Client: The target is a gas vesicle protein from Streptomycetaceae. Where does the binder, an antibody Fv, sit on it?

Target sequence: MESTTPYRVLVGTEDALAAGVAPIGAVRLLAQLPPGWRTVHRAPAAGLLELTGYAPSLAELRAEVTRALADPALRTWRLAEG

Starting binder: VH: QVQLQESGPGLVKPSETLSLTCTVSGFSISRFVLHWVRQAPGKGLEWLGVISGDGTPYYNTPFTSRLTISVDTSKNQFSLKLSSVTAADTAVYYCAREKGFPFDHWGQGTLVTVSS VL: EIVLTQSPDFQSVTPKEKVTITCRASQSVESFLHWYQQKPDQSPKLLIKHATTLQSGIPSRFSGSGSGTDFTLTINSLEAEDAATYYCQQIRGNSITFGQGTKLEIK

In silico complex, binder last:
Amino acid sequence: MESTTPYRVLVGTEDALAAGVAPIGAVRLLAQLPPGWRTVHRAPAAGLLELTGYAPSLAELRAEVTRALADPALRTWRLAEG
Amino acid sequence: QVQLQESGPGLVKPSETLSLTCTVSGFSISRFVLHWVRQAPGKGLEWLGVISGDGTPYYNTPFTSRLTISVDTSKNQFSLKLSSVTAADTAVYYCAREKGFPFDHWGQGTLVTVSS
Amino acid sequence: EIVLTQSPDFQSVTPKEKVTITCRASQSVESFLHWYQQKPDQSPKLLIKHATTLQSGIPSRFSGSGSGTDFTLTINSLEAEDAATYYCQQIRGNSITFGQGTKLEIK
């Protein structure tokens, strides 16, 4: 565990084909985050994913999620304003 | 060099569980996802499911009740278990890597025959 | 589910001819469409990614075009080694599907 404080970010898509409670986009996104952050996801609504991770800071979590969203397979997803 | 290789029993009896392992080398699975795909003899490609290095899977709808995909990151290995098999599950099984793009590297495939 | 329909299912071709294979999606896949080559008793090999981008190490006689629902793989001067089955694949959304395949044989 790199941090004792969990940080949260919201990621969303308006693409109905990509949305869902446990979409494949979540699998792809989590695969690109540092494993030691123990990032988990939940879907508070269709087309939204709430990510909670033990990153060193919120800024670092947002930076890694932004990097992951540069993946072409995730181009319909975007980091929501927190 | 990136390499994926499937291994497991080539013969499985009906109603039993098909179990395969994909061993990877030349990359760490921590930033990739791996897929399982199969191909019945003389037929096309059928996607089974995907898993990330953190163990989060997603299964193709027809297989959700029978399929389990898992990962062992310390061994750089992925596994597939398909329960309650029938002759319709006879196929060559492939593992394949995705890196934000299509499947850029595939294993050699392993034929699994379901027969009494 | 997004269905990919390839055309033709089979084609017998002469070396040095231009070959065109089409893939039609039942709904838009934007540019999330890829092409694979599979020779007998071998695993598939990635040729074209994201509809138009040639994979590293693939000969320039292969090219891809299209977006949305209609896609084309072109072999501009067929060589004997190109005899294979070709598959399109889409990865949009929560489904991953392949076309039924197009088999090319040399006359």

Consultant: It covers a helical stretch including target I24, V27 and R28, flanked by the region around L17 and a loop from D71 to T76. All structures and binding effects here are predicted, not measured. Numbering runs sequentially along each chain, not by an antibody scheme.

Client: Light-chain I91, in CDR-L3, only grazes target R28. Judge the I91W variant: does predicted binding drop?

Consultant: Yes, it drops sharply. No reliable pose emerges, so I can only infer that tryptophan is too bulky here.

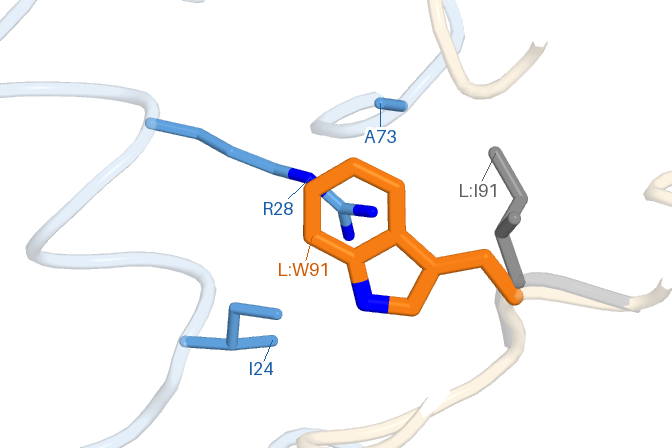
Light-chain I91W is overlaid on the reference pose near target I24, R28 and A73, with the old side chain gray, the new one orange and target residues blue. In every panel, a dashed line is a polar contact in that particular model; some don't hold up in repeat predictions, and the text doesn't count them.

Client: Light-chain G93 lightly brushes target L17, A18, I24 and R28. What's the binding outcome of light-chain I91V+G93S?

Consultant: A predicted reduction, with no dependable placement of the binder. Valine may leave a gap, or serine may crowd a turn suited to glycine, but the effects cannot be separated.

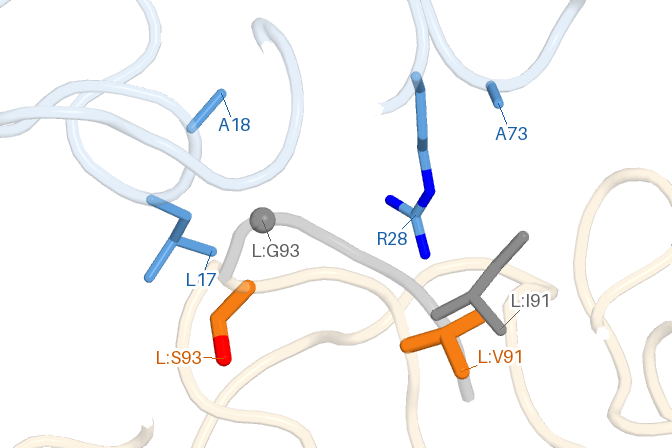
Light-chain I91V+G93S is shown with target L17, A18, R28 and A73.

Client: Heavy-chain F101, in CDR-H3, rests against target P72. How would you describe the impact of F101L on binding?

Consultant: Strongly positive, the predictions say, and this becomes the reference. Leucine settles against target A73, so a smaller, branched side chain may fit that loop better. The gain comes although light-chain Q27 leaves target L17 and light-chain E30 loses its salt bridge to target R75.

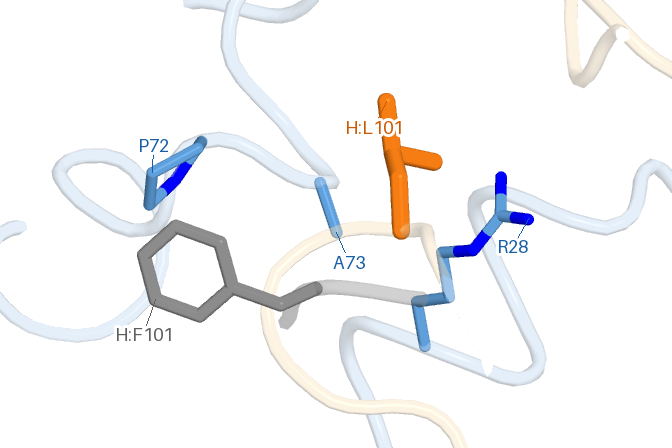
Heavy-chain F101L is shown with target R28, P72 and A73.

Client: Heavy-chain V33 contacts target V27 and R28, and heavy-chain I51 skims V27. Light-chain N94 hydrogen-bonds to the target backbone at L17, A19 and I24. Report the expected binding outcome of heavy-chain V33E+I51Y with light-chain N94T.

Consultant: Likely much impaired relative to the reference, with no trustworthy pose. Burying a charge beside target V27 or losing the asparagine's hydrogen bonds could each be costly.

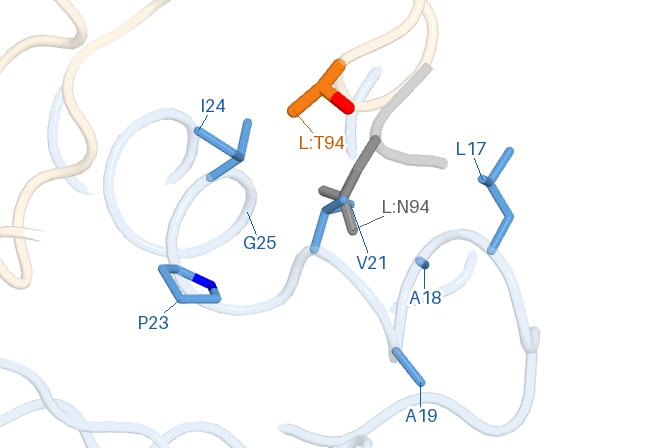
Light-chain N94T is shown with target L17, A19, P23 and I24.

Client: Heavy-chain G100 grazes target D71, P72 and A73. What happens to affinity when heavy-chain G100T is introduced with light-chain N94D, which replaces that backbone-bonding asparagine?

Consultant: Predicted affinity falls steeply. Threonine hardly reaches target D71, while aspartate bonds to the target backbone at L17, G20 and I24, but no longer A19. Heavy-chain E98 also loses its packing against target R28. Aspartate's side chain cannot donate hydrogen bonds as asparagine's does, which may contribute.

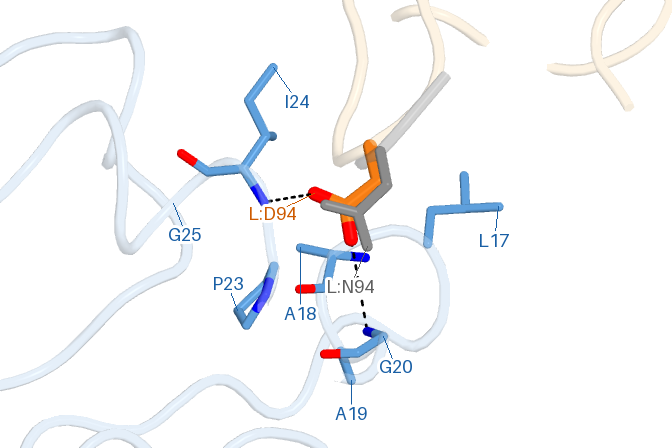
Light-chain N94D is shown with target L17, A19, G20 and I24.

Client: Heavy-chain R31 bonds to the backbone of target Q32, near the like charge of target R67. Heavy-chain Y58 lies against target P23 and I24. Judge heavy-chain R31S+Y58L: does binding drop?

Consultant: Yes, it is predicted to drop a long way. Serine merely brushes target A31, leucine meets target A22 and I24, and heavy-chain W47 loses contact with I24. The missing hydrogen bond and thinner aromatic cover may outweigh any relief from charge repulsion.

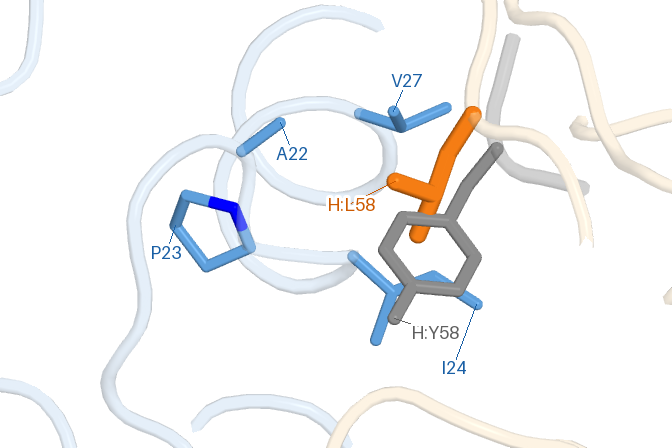
Heavy-chain Y58L is shown with target A22, P23, I24 and V27.

Client: Light-chain F32 leans on target R75 and T76, while light-chain R92 pairs with target D15 and touches L17. What's the binding outcome of light-chain F32Y+R92V with heavy-chain Y58W, beside target I24?

Consultant: A large predicted reduction, and the pose is uncertain. Valine cannot keep the salt bridge, although either enlarged aromatic might also fit poorly.

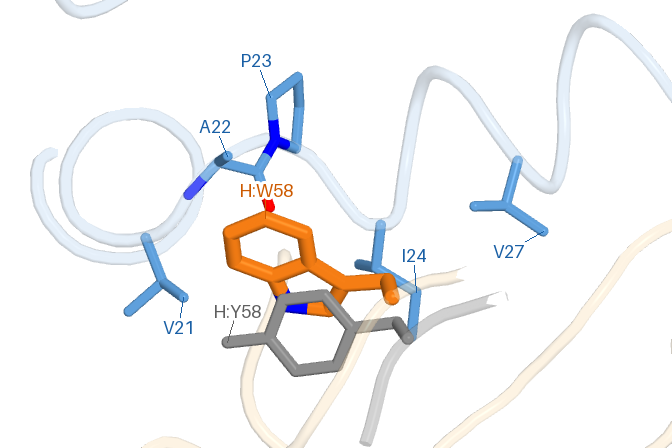
Heavy-chain Y58W is shown with target A22, P23, I24 and V27.

Client: Heavy-chain R31 and light-chain N94 both bond to target backbone, and light-chain G93 makes only slight contact. How would you describe the impact of heavy-chain R31L with light-chain G93F+N94W?

Consultant: Very negative for binding, as modelled, with no convincing pose. Hydrophobic replacements probably sacrifice those bonds, and two large rings may overcrowd CDR-L3.

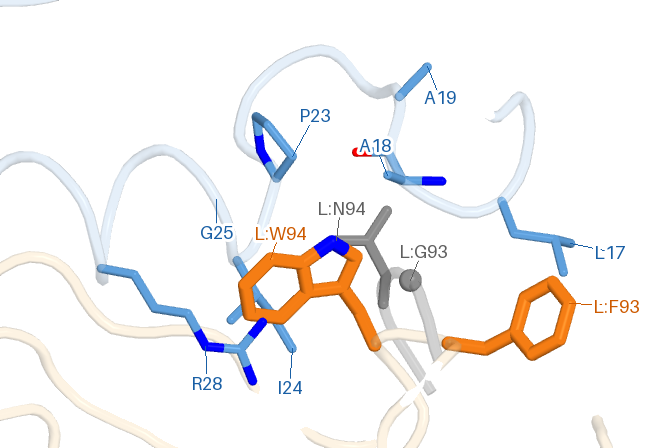
Light-chain G93F+N94W is overlaid on the reference pose near target L17, A18, I24 and R28.

Client: Heavy-chain Y58 covers target P23 and I24, and heavy-chain G100 skims the target's D71 loop. Report the expected binding outcome of Y58H+G100S.

Consultant: Likely improved relative to the reference, which it replaces. Histidine keeps both contacts and adds a hydrogen bond to the backbone of target A22. Serine bonds to target D71, and heavy-chain T56 now meets target V27. Either new polar contact could explain the gain.

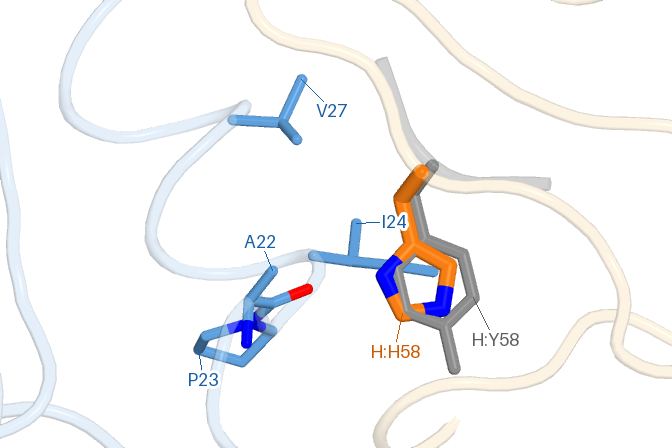
Heavy-chain Y58H is shown with target A22, P23, I24 and V27.

Client: Heavy-chain F32 grazes target A31, heavy-chain S52 contacts target V27 and A31, and light-chain E30 sits near the like-charged target D15. What happens to affinity with heavy-chain F32L+S52N and light-chain E30R?

Consultant: Computed affinity rises, making this the reference. Leucine still only grazes target A31, asparagine bonds to the backbone of target V27, and arginine rests against target D15. The added bond and removal of repulsion plausibly outweigh some packing lost at target P23, R28 and L30, though no mutation is isolated.

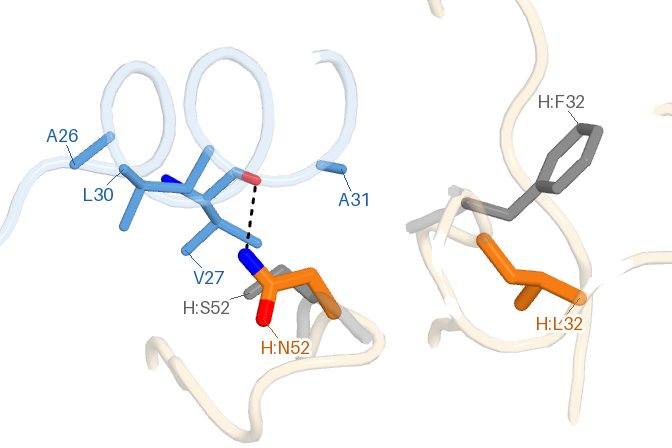
Heavy-chain F32L+S52N is shown with target A26, V27, L30 and A31.

Client: Light-chain S31, in CDR-L1, scarcely reaches target R75. What's the binding outcome of S31D?

Consultant: No meaningful shift is predicted, so the reference stays. Aspartate forms a salt bridge with target R75, but the cost of shedding water from both charges may cancel the benefit.

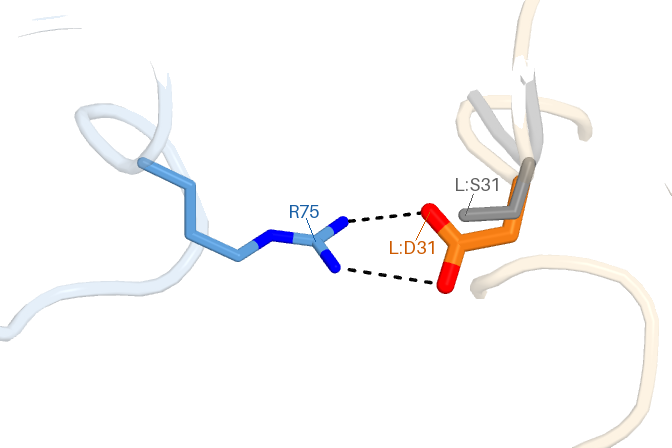
Light-chain S31D is shown with target R75.

Client: Light-chain R92 still forms its salt bridge with target D15 and touches L17. How would you describe the impact of R92W on binding?

Consultant: Strongly negative, by prediction. Tryptophan contacts target D15, L17, A18 and T76, and light-chain R30 takes over the salt bridge. However, heavy-chain S100 loses its bond to target D71, and light-chain N94 loses a bond to target L17 and packing against I24. The ring seems to gain contact at its neighbours' expense.

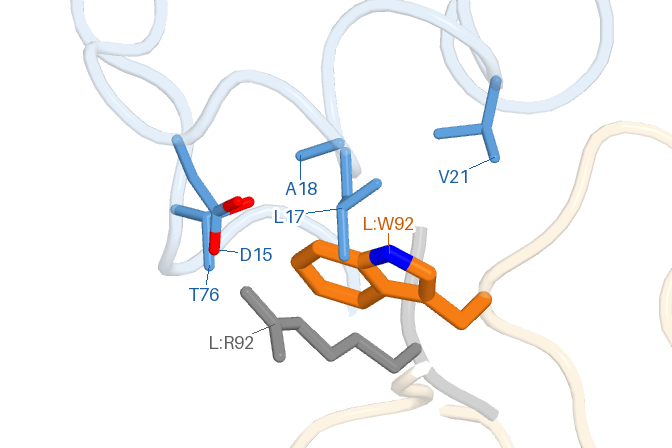
Light-chain R92W is shown with target D15, L17, A18 and T76.

Client: Heavy-chain N52 bonds to target V27, while light-chain R30 and R92 both meet target D15. Report the expected binding outcome of heavy-chain N52Y with light-chain R30H+R92M.

Consultant: Likely severely impaired relative to the reference, without a reliable pose. Less positive charge near target D15 and a bulky ring against the helix are both plausible causes.

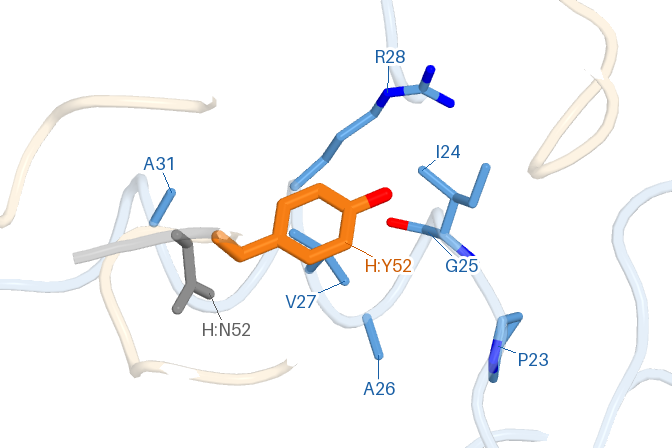
Heavy-chain N52Y is overlaid on the reference pose near target I24, V27, R28 and A31.

Client: Heavy-chain R31 and N52 bond to the target backbone at Q32 and V27, respectively. What happens to affinity when R31Y+N52F is introduced?

Consultant: Modelled affinity falls sharply, and the binder's placement is unresolved. Phenylalanine cannot reproduce asparagine's hydrogen bond, and tyrosine may not replace arginine's.

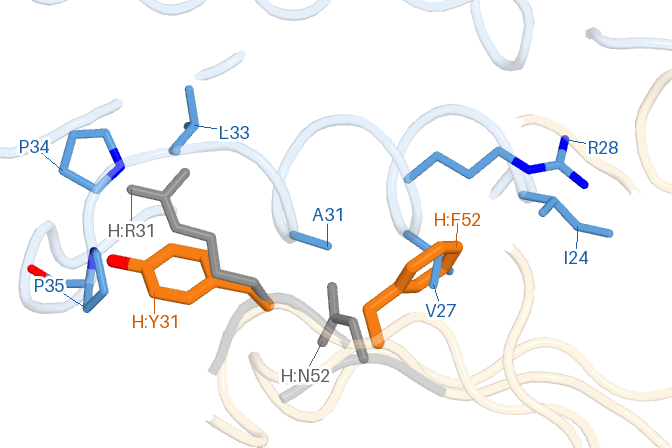
Heavy-chain R31Y+N52F is overlaid on the reference pose near target V27, A31, L33 and P35.

Client: Heavy-chain N52 holds target V27, heavy-chain D54 brushes target L30 and T39, and heavy-chain S100 bonds to target D71 and touches P72. Judge N52Y+D54Y+S100R: does binding drop?

Consultant: Yes, a large drop is predicted, with no dependable pose to explain it. All three side chains grow, so crowding is a reasonable guess.

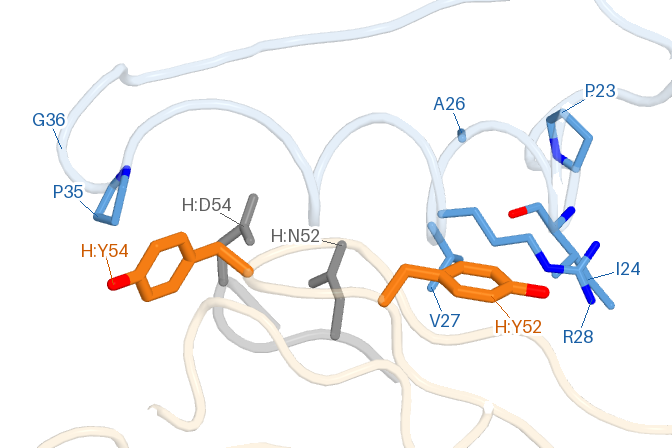
Heavy-chain N52Y+D54Y is overlaid on the reference pose near target A26, V27, R28 and P35.

Client: Heavy-chain E98, in CDR-H3, lies against target R28 and forms a salt bridge with it. What's the binding outcome of E98Q?

Consultant: A large predicted reduction, and no credible pose. Glutamine keeps nearly the same shape without the charge, which suggests that this salt bridge is an anchor.

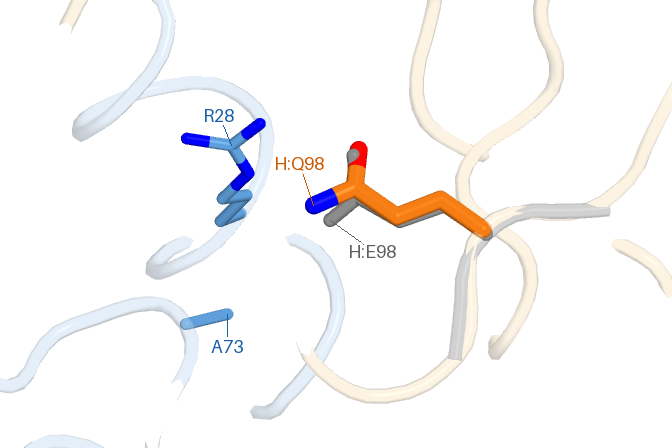
Heavy-chain E98Q is overlaid on the reference pose near target R28 and A73.

Client: Which design is best overall?

Consultant: The one carrying heavy-chain F32L+S52N+Y58H+G100S+F101L and light-chain E30R. Its predicted binding is far better than the starting binder's, and its interface is modelled with confidence.

Its sequence: VH: QVQLQESGPGLVKPSETLSLTCTVSGFSISRLVLHWVRQAPGKGLEWLGVINGDGTPHYNTPFTSRLTISVDTSKNQFSLKLSSVTAADTAVYYCAREKSLPFDHWGQGTLVTVSS VL: EIVLTQSPDFQSVTPKEKVTITCRASQSVRSFLHWYQQKPDQSPKLLIKHATTLQSGIPSRFSGSGSGTDFTLTINSLEAEDAATYYCQQIRGNSITFGQGTKLEIK

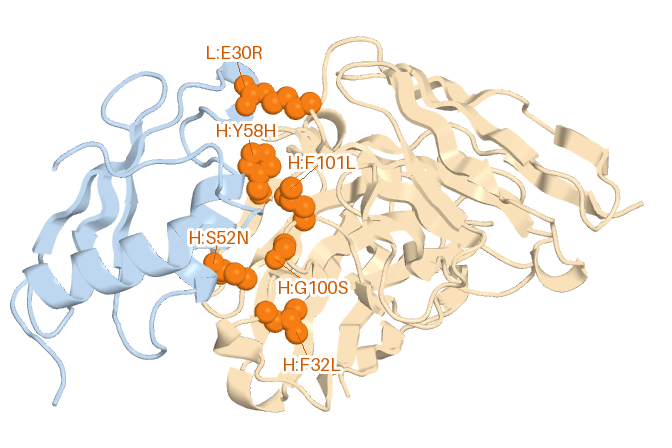
The whole final complex shows the target in pale blue, the binder in pale orange and side chains that differ from the start as orange spheres.

Client: So what does this target want from a binder?

Consultant: The predictions favor an acid at heavy-chain 98 for target R28, arginine at light-chain 92 for target D15, and leucine over phenylalanine at heavy-chain 101. Single mutations support each.

Evidence from combined mutations is less direct. It favors hydrogen bonds to the target backbone from light-chain N94 and heavy-chain R31, N52 and H58, a small donor at heavy-chain 100 for target D71, and arginine over glutamate at light-chain 30. In the model, heavy-chain W47 and V50 give target I24 hydrophobic cover.

Avoid neutralizing heavy-chain E98 or placing tryptophan at light-chain 91 or 92. Be wary of aromatics at heavy-chain 52 and of replacing light-chain N94, and do not assume that an extra salt bridge at the edge improves predicted binding.